Learning from edits to a minibinder against chloramphenicol acetyltransferase

What does this target offer a binder? The surface covered here is a broad patch where helices, strands and loops meet. Its middle is greasy, rich in phenylalanine, isoleucine and other nonpolar side chains. Around it lie a tryptophan beside a proline, several hydroxyl groups, and charged residues of both signs. The target is chloramphenicol acetyltransferase, a bacterial enzyme that inactivates the antibiotic chloramphenicol. Structures and binding effects alike are computed here; they may be plausible, but nobody has measured them.

Target sequence: MKIIDIESWNRKEHFEFFSQMASPYFGFTTEVDCTKAYQYAKENRHSFFATYLHRSMLAVNAVDELKLRIVEGKVVLYDTIHAGSTIAREDGTFGFAFIPFSEDFRGFNARMQKEIEAVQQSSGLRLKNGDIGKDLIRHTTIPWNSFSALLHPTGFNNSESVPKITFGKFSIRDGKKYLPVSVEAHHGLADGLHLARYLEVFQRELDRD

Starting binder sequence: GEEEENEKKKKRLTELYNQLKDYFENDDSMSAEEAREAAREFLRLYRALKKAGEIDEEVEKEFQDIGQIAVFMVAQ

A model of the two together, with the target as the first chain:
Amino acid sequence: MKIIDIESWNRKEHFEFFSQMASPYFGFTTEVDCTKAYQYAKENRHSFFATYLHRSMLAVNAVDELKLRIVEGKVVLYDTIHAGSTIAREDGTFGFAFIPFSEDFRGFNARMQKEIEAVQQSSGLRLKNGDIGKDLIRHTTIPWNSFSALLHPTGFNNSESVPKITFGKFSIRDGKKYLPVSVEAHHGLADGLHLARYLEVFQRELDRD
Amino acid sequence: GEEEENEKKKKRLTELYNQLKDYFENDDSMSAEEAREAAREFLRLYRALKKAGEIDEEVEKEFQDIGQIAVFMVAQ
């Protein structure tokens, strides 16, 4: 973890300008070609979900601006960003999961399995010190459709700067599988270029053998 | 007996696995509500088998392949 010296930071004016807006967050809704990742997951008997979540997290950790957070009025660059998500229980409640990132897929998947089990054995929201944490991406999965647009809440007041990534149900067109993805980030910390870099790296990871 | 009951659960789990797999591969076999209910039943059966010590290789494979996403689906 490294504290950014705001006074020497080339984004100082951008940060100050956007942080004063009522809604400083922005995002993209688009789709990625997940055909090769799906085939890879099936051939290796991996969960397709775990496969693309891991490859998305590889992409997140490759873009410094997606690792910036506002912590107690300071801008902090984390070394590693982890996967946050909600996990359902049999009784219809859910708990929060914090899946430690690993560059190795087997390591990441094992940590995900451990978190799933821990949530199943717990009750309530399963918050650590009443908080979700900041060195993570908040994930949502909307498995009901292949969305082409996602409306973000207006007036979203977030003293937190945690980006949100949302995945949908893939669609099939011309023999290819397209996975909807929405990325939302604090505009004081990231620009459209940085979200575009995330998507570019994510696509490259999805295409990797 | 208990062994026969656990075998019924495993057969039902495999049935739900196939239904959910078809749904995620864009088969129009189920509505979103039916898929959500199938995912909840899958998780209930998986938990029951795990509590009974009856998770065999096939049950684990079905959970890894499709059942994991049900955990994230139902939370939404």

How does the starting design sit on this patch? It is a bundle of three helices. In helix 3, Phe72 and Val71 cover target residues Phe49, Ser85 and Ile87, and the tail residue Ala75 lies on Thr86, Ile87 and Ala88. Helix 2 faces target Glu90, Glu117 and Trp144, while helix 1 reaches Tyr38, Pro143 and Lys169. This is the first reference.

What happens when helix 2 takes Arg44 to Lys while helix 3 takes Gln68 to Arg and Phe72 to Tyr? The modelled interface deteriorates, and the reference stays. Before the edits, Arg44 packs against target Glu90, Gln68 hydrogen-bonds to Ser47 and Gln113, and Phe72 is buried against Phe49, Ser85 and Ile87. Afterwards the complex cannot be placed reliably, so there are no new contacts to read. One possible reason is that Tyr brings a polar hydroxyl into a largely nonpolar pocket, but the three edits are not separated.

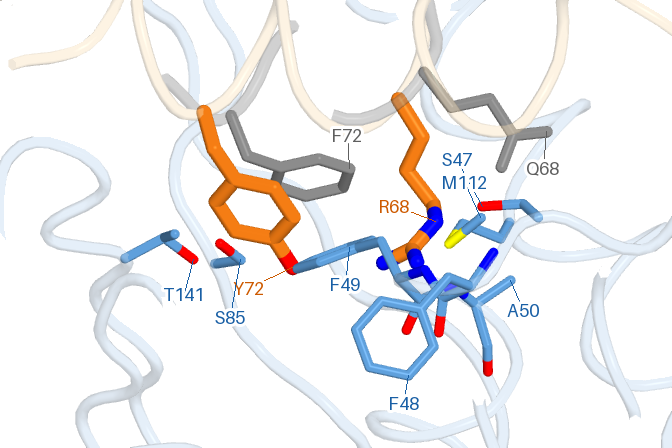
Phe72 to Tyr and Gln68 to Arg, laid onto the earlier design's pose, with the old side chains gray, the new ones orange and target residues including Ser47, Phe49 and Ser85 blue. Throughout, dashed lines are the polar contacts of just the one model drawn; the text goes by what most predictions agree on, which may be fewer bonds.

Can helix 2 give up a charge, with Arg47 to Met? Yes: the edit is predicted to be advantageous, and it becomes part of the reference. Arg47 forms a salt bridge with target Glu90. Met47 cannot, but it packs on both Glu90 and Gln120, and the binder's Lys51 now pairs with Glu90 instead. The likely gain is added nonpolar contact while Glu90 keeps a positive partner.

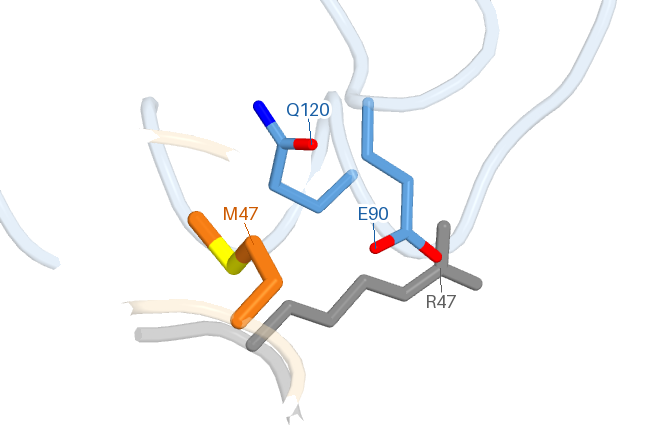
Arg47 to Met, shown with target residues Glu90 and Gln120.

Does charge matter at the start of helix 3, where this round makes the edit Glu57 to Gln? Hardly: predicted affinity is about level, and the reference stays. Neither side chain holds a steady contact with the target, which fits the flat result.

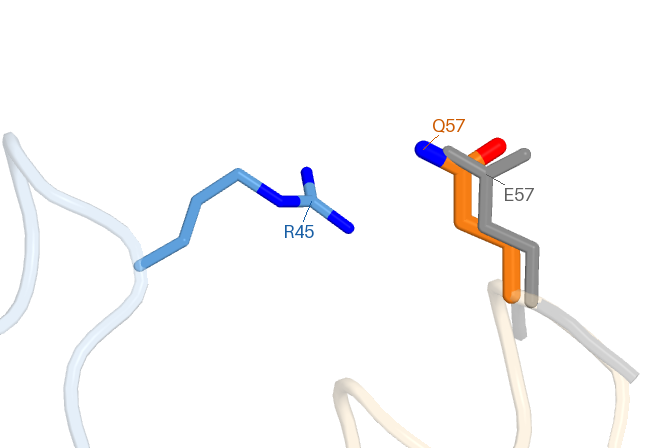
Glu57 to Gln, shown with target residue Arg45.

What if three positions become bulkier or greasier together: Phe24 to Tyr in helix 1, Leu43 to Tyr in helix 2 and Gln68 to Ile in helix 3? The combination is predicted to impair binding, so it is dropped. In the reference, Phe24 packs on target Pro143, Leu43 on Ala88, Arg89 and Glu90, and Gln68 hydrogen-bonds to Ser47. The edited complex has no dependable placement, so the contacts cannot say which edit does the harm.

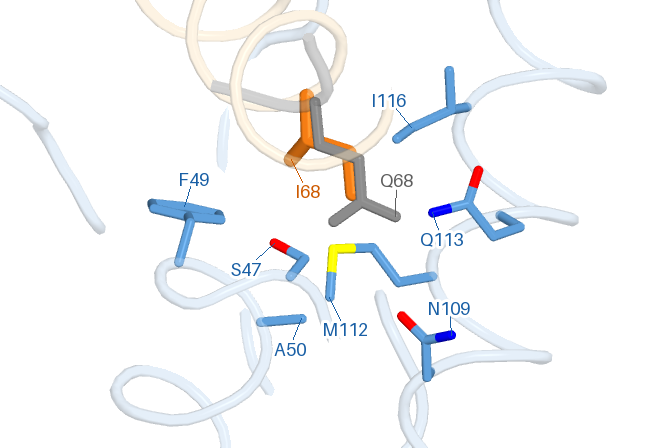
Gln68 to Ile, shown with target residues including Ser47, Phe49 and Met112.

Near the end of helix 3, is Met73 to Leu a real change? Not by much: the edit is tolerated, with predicted affinity about the same, and the reference is unchanged. Both side chains pack on target Pro143 and Trp144. Two flexible, nonpolar residues of similar size probably serve this spot about equally well.

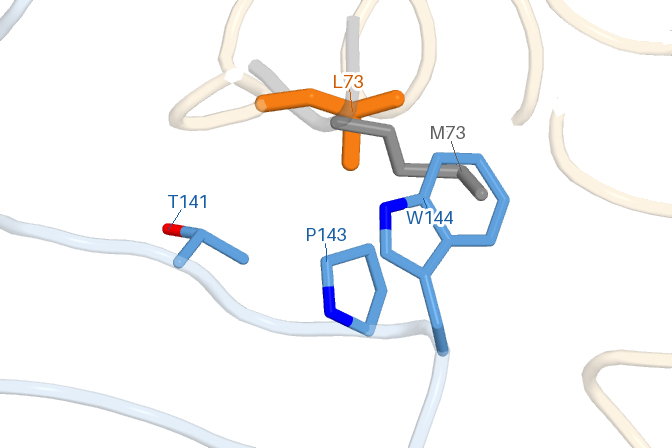
Met73 to Leu, shown with target residues Thr141, Pro143 and Trp144.

Does helix 1 need its aromatic ring, or will Tyr23 to Met do? Met will do: the modelled interface holds steady, though without a gain, so the reference stays. Tyr23 uses its side chain to hydrogen-bond to the backbone of target Trp144 and packs on Lys169. Met23 loses both but packs on Trp144, and the binder's own backbone still hydrogen-bonds to Lys169. The new nonpolar contact may roughly offset the lost polar one.

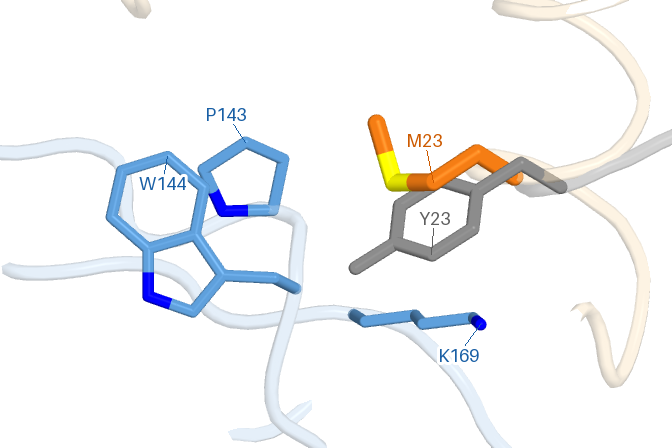
Tyr23 to Met, shown with target residues Pro143, Trp144 and Lys169.

Two places further along helix 1, what does Glu25 to Gln do? Binding is predicted to suffer, and the edit is not kept. Glu25 hydrogen-bonds to target Tyr38 and packs against it. With Gln25 the pose is no longer trustworthy. The edit removes a negative charge and keeps the size similar, so the charge may matter, but no contacts are available to show how.

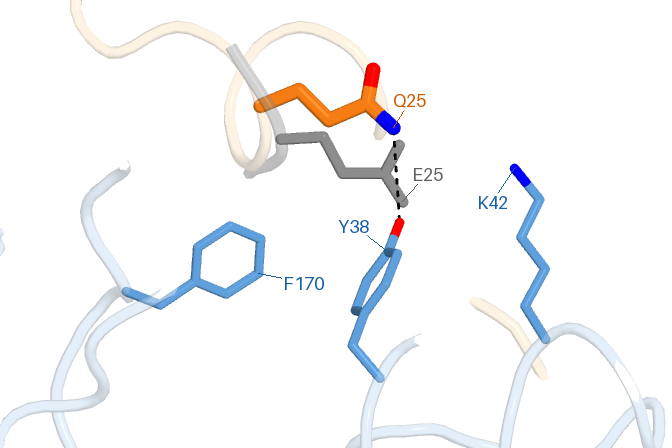
Glu25 to Gln, shown with target residues Tyr38, Lys42 and Phe170.

Can more nonpolar surface be added with Met47 to Leu and Lys50 to Met in helix 2, plus Ala75 to Val in the tail? The modelled interface deteriorates, and the reference stands. Leu47 keeps the packing on target Glu90 and Gln120, whereas Met50 finds no steady partner. Val75 contacts Ala88 and Phe94 but leaves Thr86 and Ile87. The extra bulk at 75 may shift the tail, though the edits are not tested apart here.

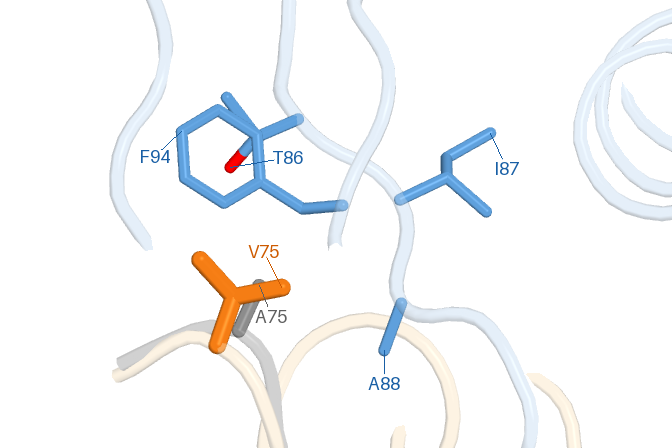
Ala75 to Val, shown with target residues Thr86, Ile87, Ala88 and Phe94.

What follows from reshaping the end of helix 3 with Ile69 to Leu, Met73 to Gly and Val74 to Leu? Predicted affinity is much higher, and all three edits enter the reference. Leu69 packs on target Phe49 and Pro143. Gly73 has no side chain to pack, yet its backbone hydrogen-bonds to Trp144. Leu74 moves from Ala88 to Trp144, where the binder's Tyr23, Phe24 and Ala35 also gather. Removing bulk at 73 may make room for this cluster, but the credit belongs to the three together.

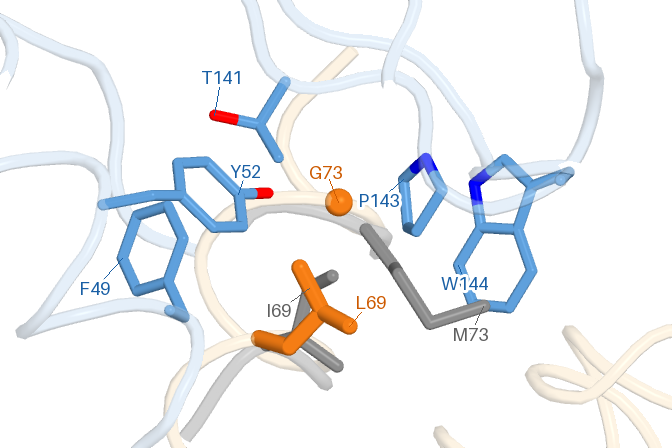
Ile69 to Leu and Met73 to Gly, shown with target residues including Phe49, Pro143 and Trp144.

How does the new reference take Phe24 to Tyr in helix 1 with Gln68 to Leu and Val71 to Ile in helix 3? Almost without change: the set is predicted to be tolerated but is not carried forward. Tyr24 leaves target Trp144 for Lys169 and Phe170. Leu68 gives up the hydrogen bond to Ser47 and packs on Phe49. Ile71 keeps its backbone pairing with Ala88 but loses packing on Ile116. Gains and losses may cancel, and the set alone cannot show which is which.

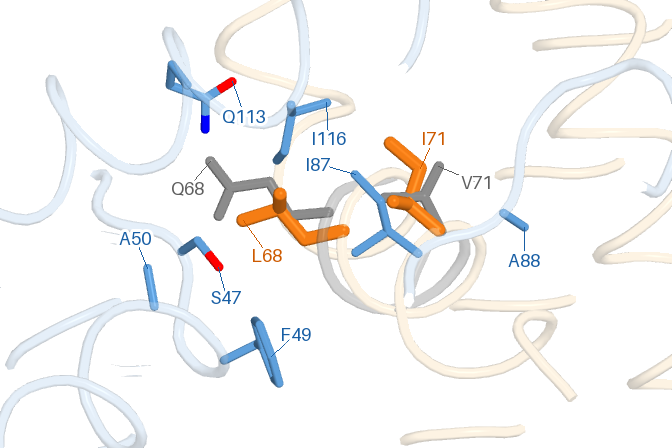
Gln68 to Leu and Val71 to Ile, shown with target residues including Ser47, Phe49 and Ile87.

Would a large ring help the tail, with Ala75 to Tyr? No, this edit is predicted to be damaging, and the reference stays. Ala75 hydrogen-bonds through its backbone to target Thr86 and packs on Thr86, Ile87 and Ala88. Tyr75 keeps only Ala88 and adds Gly92. Its size probably prevents the close fit that Ala allows.

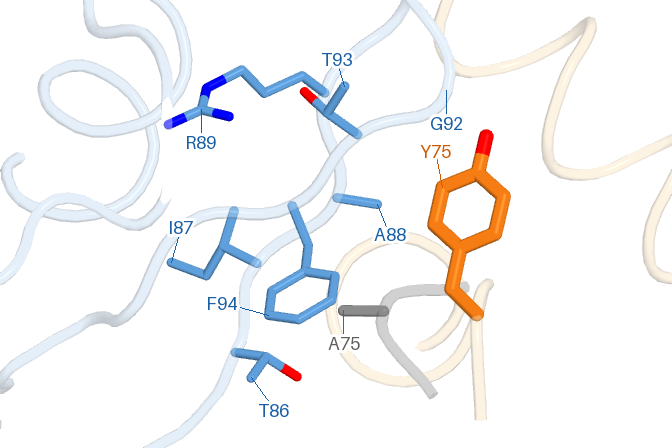
Ala75 to Tyr, shown with target residues including Thr86, Ala88 and Gly92.

What if helix 2 takes Ala39 to Pro while helix 3 takes Glu57 to Arg and Glu60 to Gly? The modelled interface is worse, and none of the edits is kept. Ala39 packs on target Trp144; Pro39 holds no steady contact, and Phe24 also loses Trp144. Positions 57 and 60 have little contact either before or after. Proline often disturbs a helix, which may contribute, but the edits come as a set.

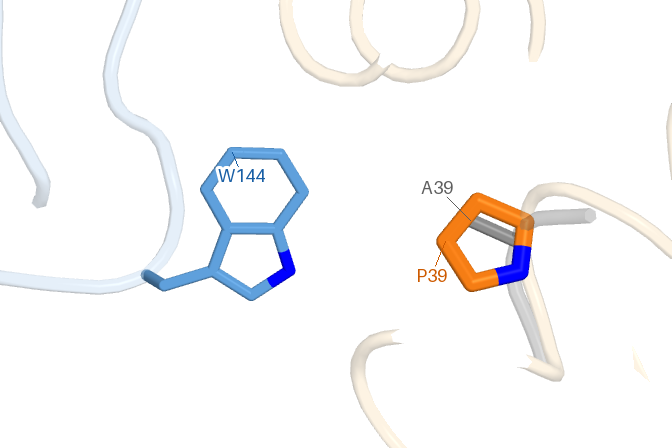
Ala39 to Pro, shown with target residue Trp144.

If a ring is unsuitable in the tail, is the smaller, nonpolar Ala75 to Leu acceptable? Predicted affinity is again lower, and the reference remains. Leu75 packs on target Ala88 and Phe94, but loses Thr86, Ile87 and the backbone hydrogen bond to Thr86. As with Tyr, size is the likely problem.

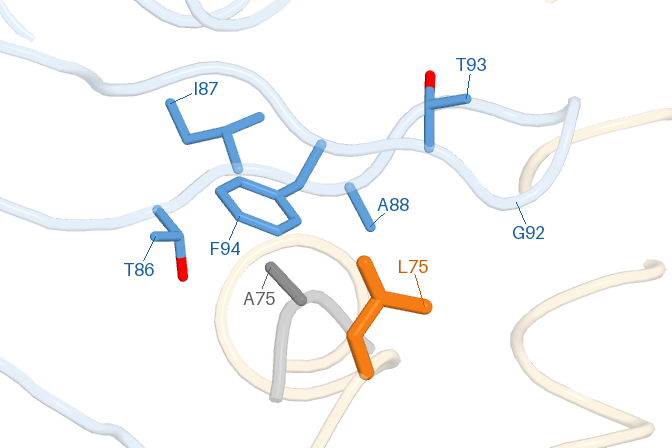
Ala75 to Leu, shown with target residues including Thr86, Ile87 and Phe94.

What do Leu74 to Phe, Ala75 to Thr and Gln76 to Thr do at the end of the chain? They are predicted to impair binding severely, and the reference is untouched. Phe74 packs on target Pro143 and Trp144, and Thr75 keeps its neighbours, so those contacts do not explain the drop. However, Gln76 loses its hydrogen bond to Thr86, and Tyr23 and Phe24 lose contacts with Trp144. Crowding by Phe74 is possible but unproven.

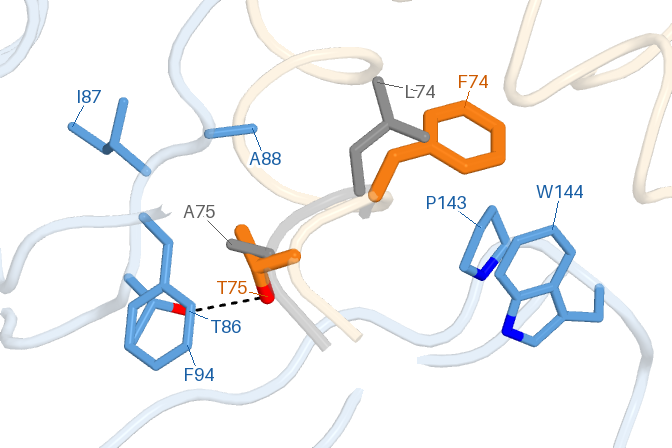
Leu74 to Phe and Ala75 to Thr, shown with target residues including Thr86, Pro143 and Trp144.

And Gln68 to Leu on its own, in the middle of helix 3? Now the modelled interface improves, and the edit joins the reference. Gln68 hydrogen-bonds to target Ser47 and packs on Ile116. Leu68 packs on Phe49 and Met112 instead, while the binder's Asp65 takes up a hydrogen bond to Ser47. A nonpolar side chain probably suits these nonpolar neighbours better.

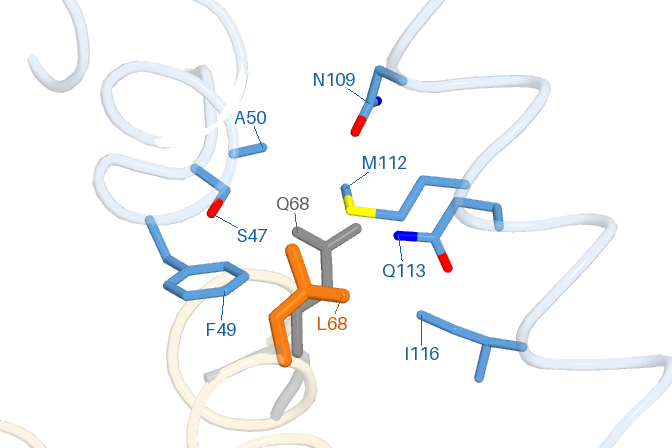
Gln68 to Leu, shown with target residues including Ser47, Phe49 and Met112.

Which design is best overall? It is this last reference, carrying Met47, Leu68, Leu69, Gly73 and Leu74, with predicted affinity far above the start.

Final binder sequence: GEEEENEKKKKRLTELYNQLKDYFENDDSMSAEEAREAAREFLRLYMALKKAGEIDEEVEKEFQDIGLLAVFGLAQ

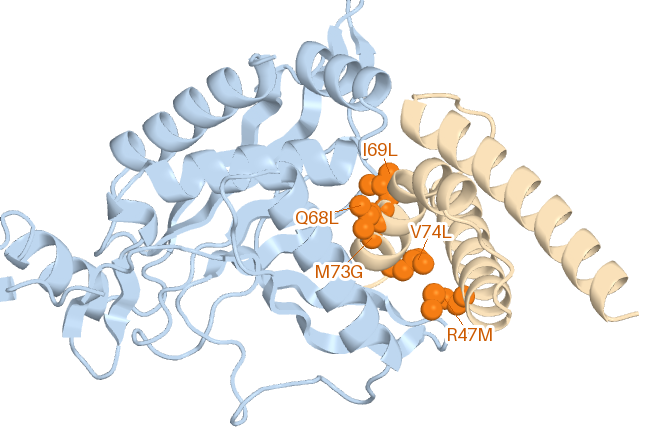
The whole final complex, with the target pale blue, the binder pale orange and the side chains that differ from the start as orange spheres.

So what does this target want from a binder? The predictions favor a nonpolar helix 3 over the greasy centre: Phe72 in the pocket around Phe49 and Ile87, with Leu68 on Phe49 and Met112. Leu69, Gly73 and Leu74 are favored as a group near Phe49 and Trp144. At the tail, position 75 wants to stay small: Tyr and Leu each do worse alone, and Val and Thr appear only in sets that fail. In helix 2, Met47 is favored over Arg, with Lys51 left to pair with Glu90 and Lys50 with Glu117. In helix 1, Glu25 is worth keeping beside Tyr38, while position 23 accepts Tyr or Met. Position 57 tolerates losing its charge. What looks best avoided is bulk at 75 and, less certainly, a polar group on the ring at 72, proline at 39 and Phe at 74, since those three were tried only in company.